The target is the small subunit of exodeoxyribonuclease 7 from Bacillota, part of an enzyme that degrades single-stranded DNA. Its binding site runs along two helices and the loop between them, with a largely nonpolar middle and charged edges. The binder is an 82-residue, three-helix miniprotein.

Target sequence: MEFETMTFEKAVAELEKVVAKLEKGNLSLEQSLTLYEKGTKLSAVCHQRLETAKLKLEEISSDQPE

Starting binder: SSSSEAALASLYSRMSEALRSGDVEKSAEVYDEIVRFYERELRDAIARGASEEELRKISRSMSLHIRLIRAAARRVARAEAQ

Modelled complex:
Amino acid sequence: MEFETMTFEKAVAELEKVVAKLEKGNLSLEQSLTLYEKGTKLSAVCHQRLETAKLKLEEISSDQPE
Amino acid sequence: SSSSEAALASLYSRMSEALRSGDVEKSAEVYDEIVRFYERELRDAIARGASEEELRKISRSMSLHIRLIRAAARRVARAEAQ
Repeated sequence: MEFETMTFEKAVAELEKVVAKLEKGNLSLEQSLTLYEKGTKLSAVCHQRLETAKLKLEEISSDQPE
Repeated sequence: SSSSEAALASLYSRMSEALRSGDVEKSAEVYDEIVRFYERELRDAIARGASEEELRKISRSMSLHIRLIRAAARRVARAEAQ
């Protein structure tokens, strides 16, 4: 899946699934670590989308009075 | 900016390495750093007057990331106990 094009809402939903699966506690150690690492990529997407939204809001809120 | 993304990426990498090596003390150290990263993000967002929606999204992202780490750490701890 291309994480670069994933929306914040989609990334959150996918991360919730990963977290729930890990929390069940029925995976092998290697499966759990691999799934954890997938989760960190999803978490990075969540953060990136929030950072992008922050920059857009700052742009709008800094209207140029003249 | 990219500095926040770089800091978080570094924390992800360090946590993954600690978990894979079964280094419980290191994983606890990195966990604390990740919590502090998100606490700083929330504090900064509040200081700049972020909307309730933005604050909820940051809090949700923090919560999910913390749960992710905790679940993985529990599994590693279980393996180390064997």

Every structure and outcome here is a computed prediction, untested by experiment. Each candidate makes replacements in the binder and is compared with the parent sequence, the best design so far.

The first candidate is A72I, and the predicted direction of binding is level. In the binder's third helix, alanine meets only target Y36, while isoleucine also reaches target S32 and L33. Binder L68 and R75 each lose a contact, perhaps cancelling the gain, and the parent stays.

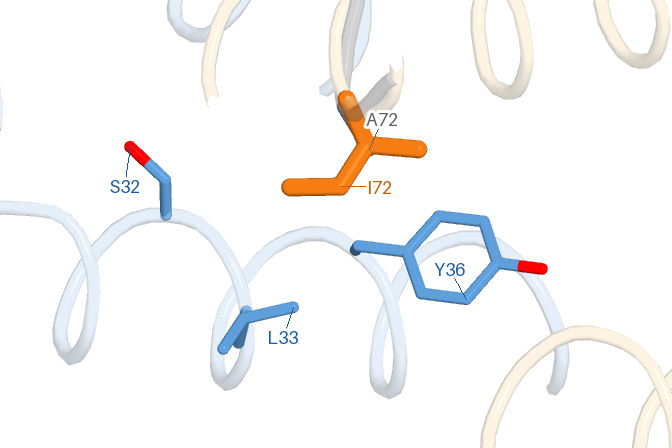
A72I beside target S32, L33 and Y36, with the old side chain gray, the new one orange and target residues blue. Each close-up shows one of several predicted models, with close polar atoms joined by dashes; the discussion ignores those that don't recur across predictions.

With L68S, the modelled complex seems far more loosely bound. Binder L68 nestles among target L15, V19, L22, Y36, G39 and T40, and the serine variant has no reliable placement. A small polar side chain probably leaves this hydrophobic hollow unfilled.

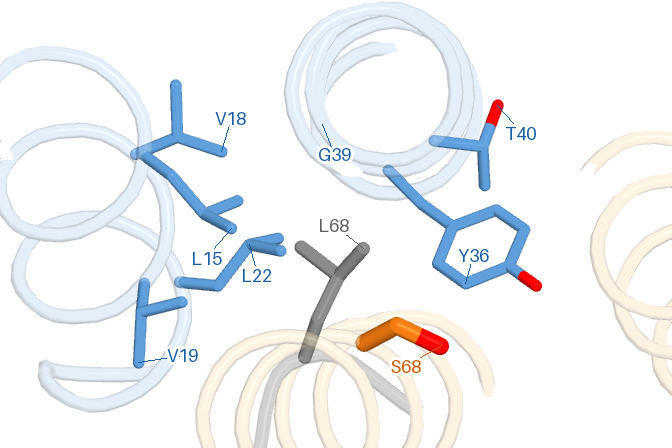
L68S, laid onto the earlier pose, among target L15, V19, L22 and Y36.

Carrying R20L, the binder is predicted to bind less well than its parent. This first-helix arginine forms salt bridges with target E30 and E37 and lies against target L33. Leucine only grazes L33, apparently offering little in exchange. Binder S1 and S4 also lose hydrogen bonds, though binder H65 gains contact with target S43.

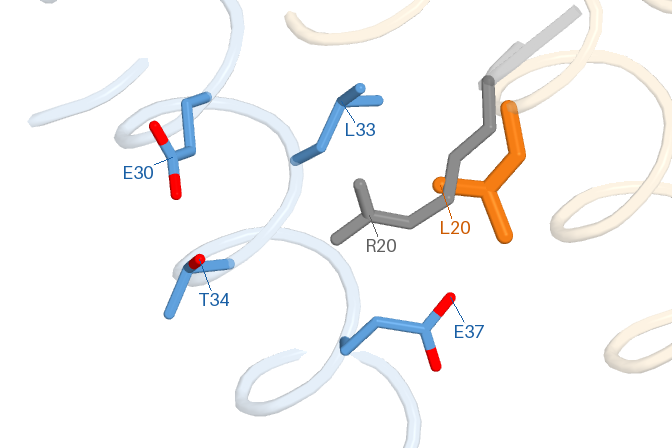
R20L near target E30, L33 and E37.

In the variant combining S1Q, L64Q, L68M and R75Y, the computed hold on the target is much weaker. In the parent, the two leucines cover the surface around target L15, binder S1 makes a backbone hydrogen bond to target E51, and binder R75 bonds to the backbone of target L27. The variant's position is uncertain, and no single replacement can be blamed.

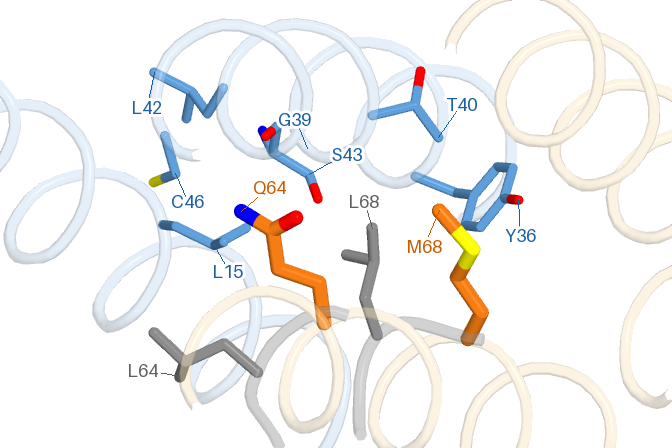
L68M and L64Q, laid onto the earlier pose, near target L15, Y36 and S43.

For M15K, predicted binding moves sharply downward. This first-helix methionine rests against target Y36, whereas the lysine variant finds no dependable pose. Lysine is similarly long and flexible, so its charge may be what this sheltered spot rejects.

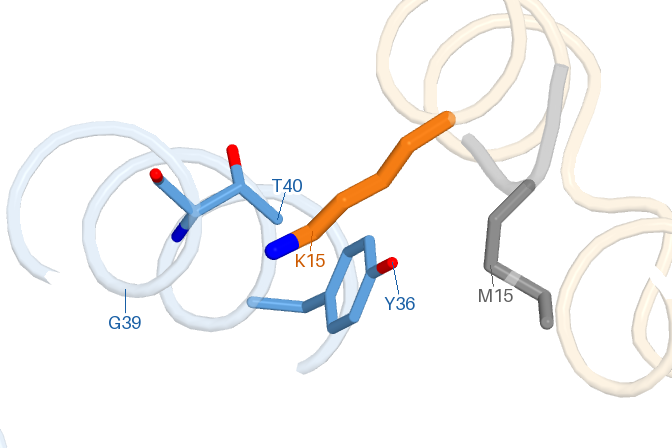
M15K, laid onto the earlier pose, beside target Y36, G39 and T40.

With L8E, M15Y, L68K and R78L together, the modelled complex seems much looser. The original residues touch, respectively, target H47, Y36, the central hollow and the backbone of G25. The variant cannot be placed with confidence. Burying lysine at binder position 68 is a plausible cost, but is not isolated here.

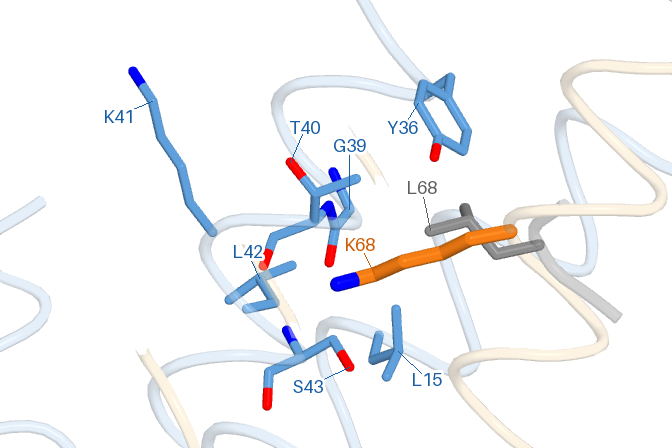
L68K, laid onto the earlier pose, near target L15, Y36 and T40.

Carrying V24L, the binder has improved predicted binding. Neither valine nor leucine at this second-helix position keeps steady contact with the target, so the contacts do not explain the result. Leucine favors helices more than valine does and might steady the fold. This becomes the parent sequence.

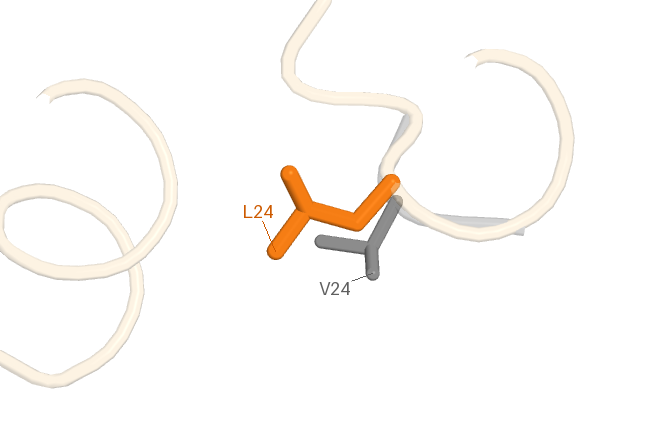
V24L, with no target residue close enough to be drawn.

In the R75M variant, the binder's expected hold is far weaker. Arginine, late in the third helix, hydrogen-bonds to the backbone of target L27 and leans on target L29 and S32. Methionine touches target G25 and S32 but cannot donate that bond, which may help anchor the binder to the loop.

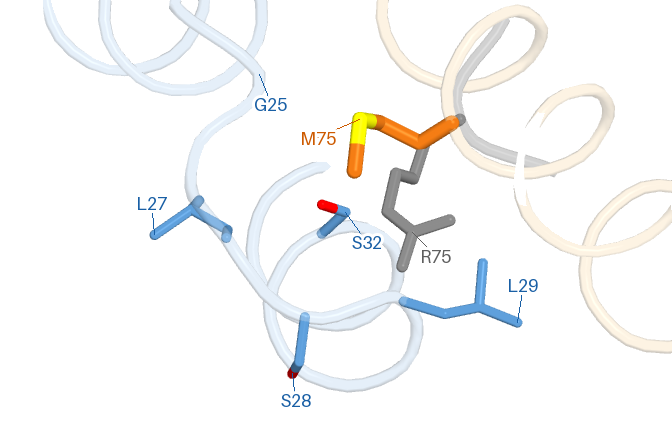
R75M beside target G25, L27, L29 and S32.

For K57Y, the predicted direction is steeply downward. Both side chains, early in the third helix, contact target F8 and L50. Binder E54 gains contact with target K54, while binder Y12 loses its bond to the backbone of target A44 and binder L68 slips off target L15. These shifts do not clearly explain so large a drop, although lysine's charge may suit nearby target E9.

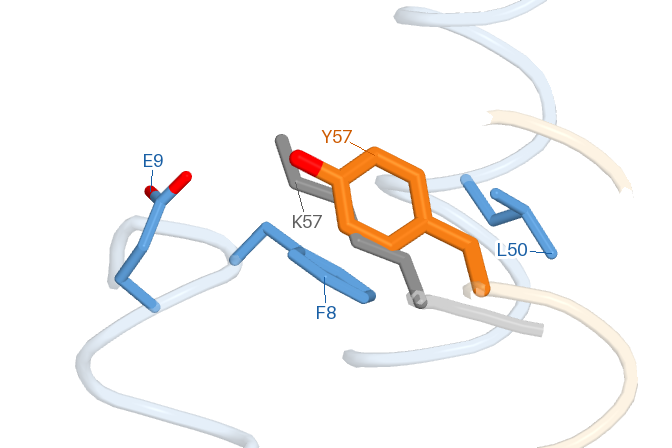
K57Y near target F8, E9 and L50.

With S61Q, the modelled complex seems more loosely bound. This third-helix serine only brushes target F8, C46 and L50. Glutamine bonds to the backbone of target S43 and presses against target C46 and H47. More contact is not automatically better, and the longer polar side chain may crowd a snug spot.

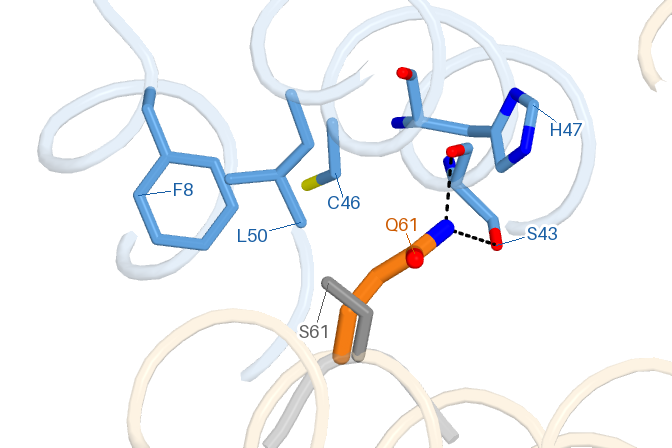
S61Q among target F8, S43, C46, H47 and L50.

Carrying L68E, the binder is severely impaired in predicted binding. No trustworthy pose emerges once glutamate replaces the leucine in the hollow around target V19 and Y36. As with serine, the likely problem is lost hydrophobic packing, now compounded by the cost of stripping water from a charge.

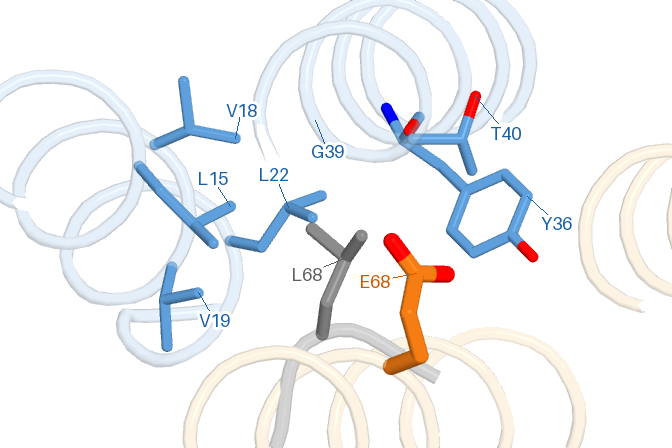
L68E, laid onto the earlier pose, among target L15, V19, L22 and Y36.

In the variant with R48E, E54K, R75K and A79S, the computed hold is much weaker. Binder E48 turns a like-charge encounter with target K54 into a salt bridge, but sits near target E58. Binder K54 bonds to the backbone of target L50, and binder K75 keeps the bond to target L27. Meanwhile, binder S79 scarcely reaches target L29, where alanine packed, and binder R78 loses its bond to target G25. The individual effects cannot be separated.

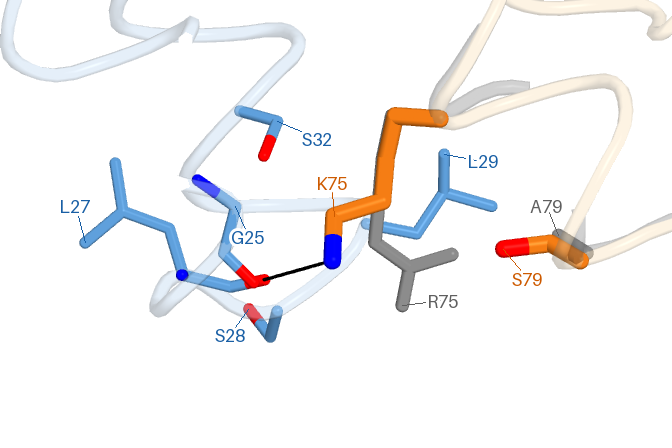
R75K and A79S beside target G25, L27, L29 and S32.

For I69A, predicted binding heads strongly downward. Both residues merely skim target Y36, so direct contact explains little. Isoleucine may instead support the binder's own core; without it, binder Y12 loses its bond to target A44 and neighboring L68 loses touch with target L15.

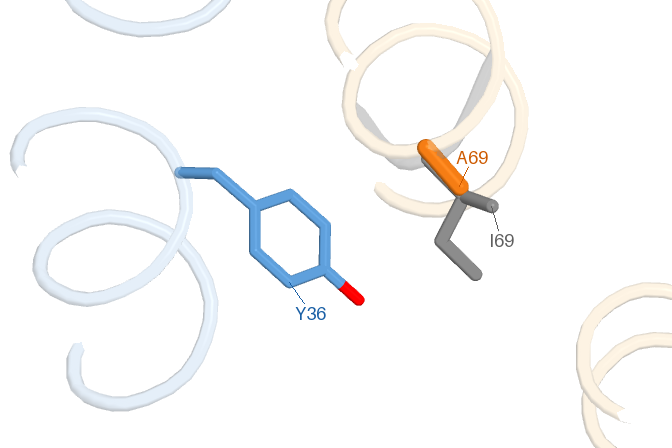
I69A near target Y36.

With R20Y, the modelled complex seems more tightly bound. Tyrosine gives up the salt bridges to target E30 and E37, but lies across target L33 and E37 and hydrogen-bonds to the L33 backbone. Its broad ring plausibly repays the loss as leucine could not. Binder R60 and H65 gain contacts, while binder Y12, M15 and S16 shed some. The parent now carries V24L and R20Y.

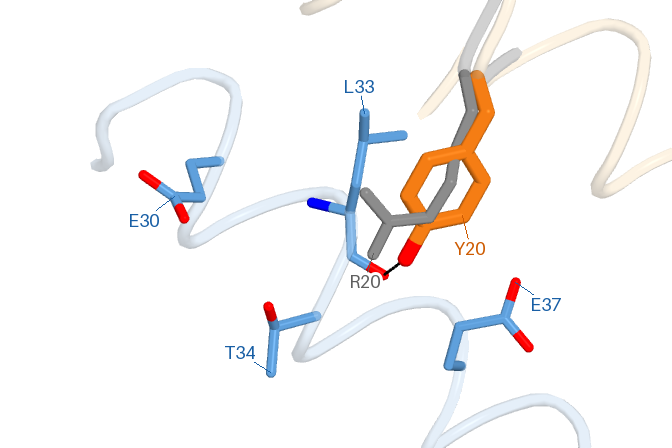
R20Y near target E30, L33 and E37.

Carrying F37S, K57W, L64P and A72F, the binder is expected to bind far less well. The original residues meet, respectively, target H47, F8 and L50, L15 and E16, and Y36. The variant has no convincing pose. Proline may disrupt the third helix, and tryptophan forfeits a salt bridge to target E9, but neither is tested alone.

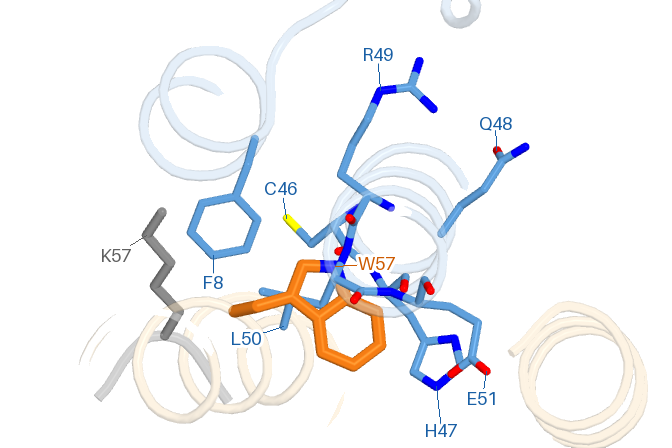
K57W, laid onto the earlier pose, near target F8, H47 and L50.

In the variant with E5I, Y12S, I46R and A72I, the predicted hold is stronger. Binder I5 settles against target Q48 and E51, removing a negative charge from beside that glutamate. Binder S12 gives up tyrosine's hydrogen bonds and packing around target S43 and A44, and binder position 46 stays clear of the target. Binder I72 again spans target S32, L33 and Y36, while binder Y20 loses its hydrogen bond. A72I alone was neutral earlier, and no single replacement can claim this gain. All four enter the parent sequence.

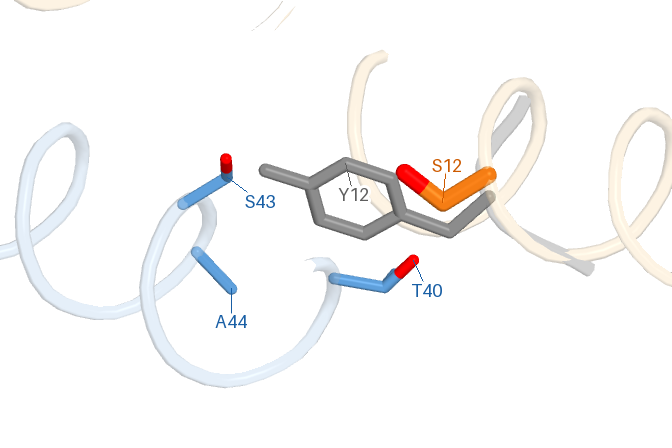
Y12S beside target T40, S43 and A44.

For S4Q, M15T, S16W and Y20Q together, predicted binding turns sharply downward. Binder Q4 loses serine's hydrogen bonds to target H47 and E51, and binder T15, like the methionine, hardly meets target Y36. Binder W16 trades a bond to target E37 for contact with target L33 and Y36, while binder Q20 no longer engages the target. These first-helix losses may add up, though their shares are unknown.

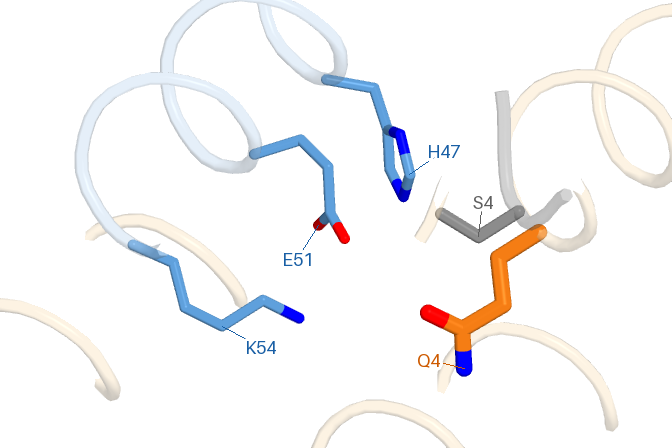
S4Q near target H47, E51 and K54.

The best design overall therefore carries E5I, Y12S, R20Y, V24L, I46R and A72I. Its modelled interface is confident, and its predicted binding is far better than the starting binder's.

Final binder: SSSSIAALASLSSRMSEALYSGDLEKSAEVYDEIVRFYERELRDARARGASEEELRKISRSMSLHIRLIRAIARRVARAEAQ

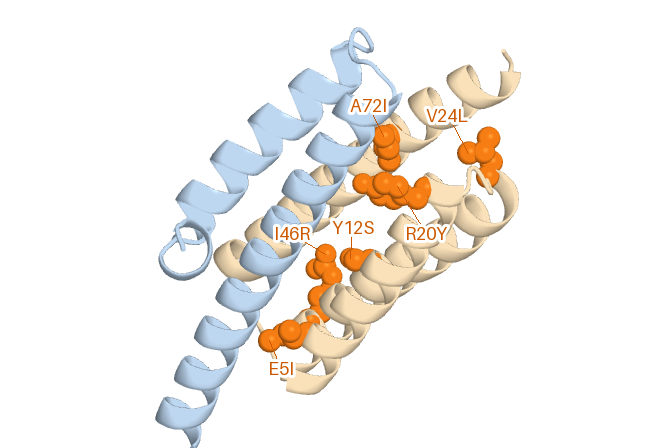
The final complex, with the target pale blue, the binder pale orange and side chains that differ from the start as orange spheres.

For this target, the predictions favor a hydrophobic center, with binder L68 in the hollow by target V19 and Y36, flanked by binder L64 and alanine or isoleucine at 72. At the edges, they favor an aromatic ring at binder position 20 over target L33 and E37, arginine at 75 bonding to the target loop, and lysine at 57 beside target F8 and E9. The best design also pairs binder R60 and R67 with target E16 and E23, though these are never varied.

Within the binder, the predictions favor a small residue at 61, and leucine at 24 and isoleucine at 69 despite their little or no contact with the target. They argue against polar or charged side chains at 68, lysine at 15, leucine at 20, tyrosine at 57 and methionine at 75.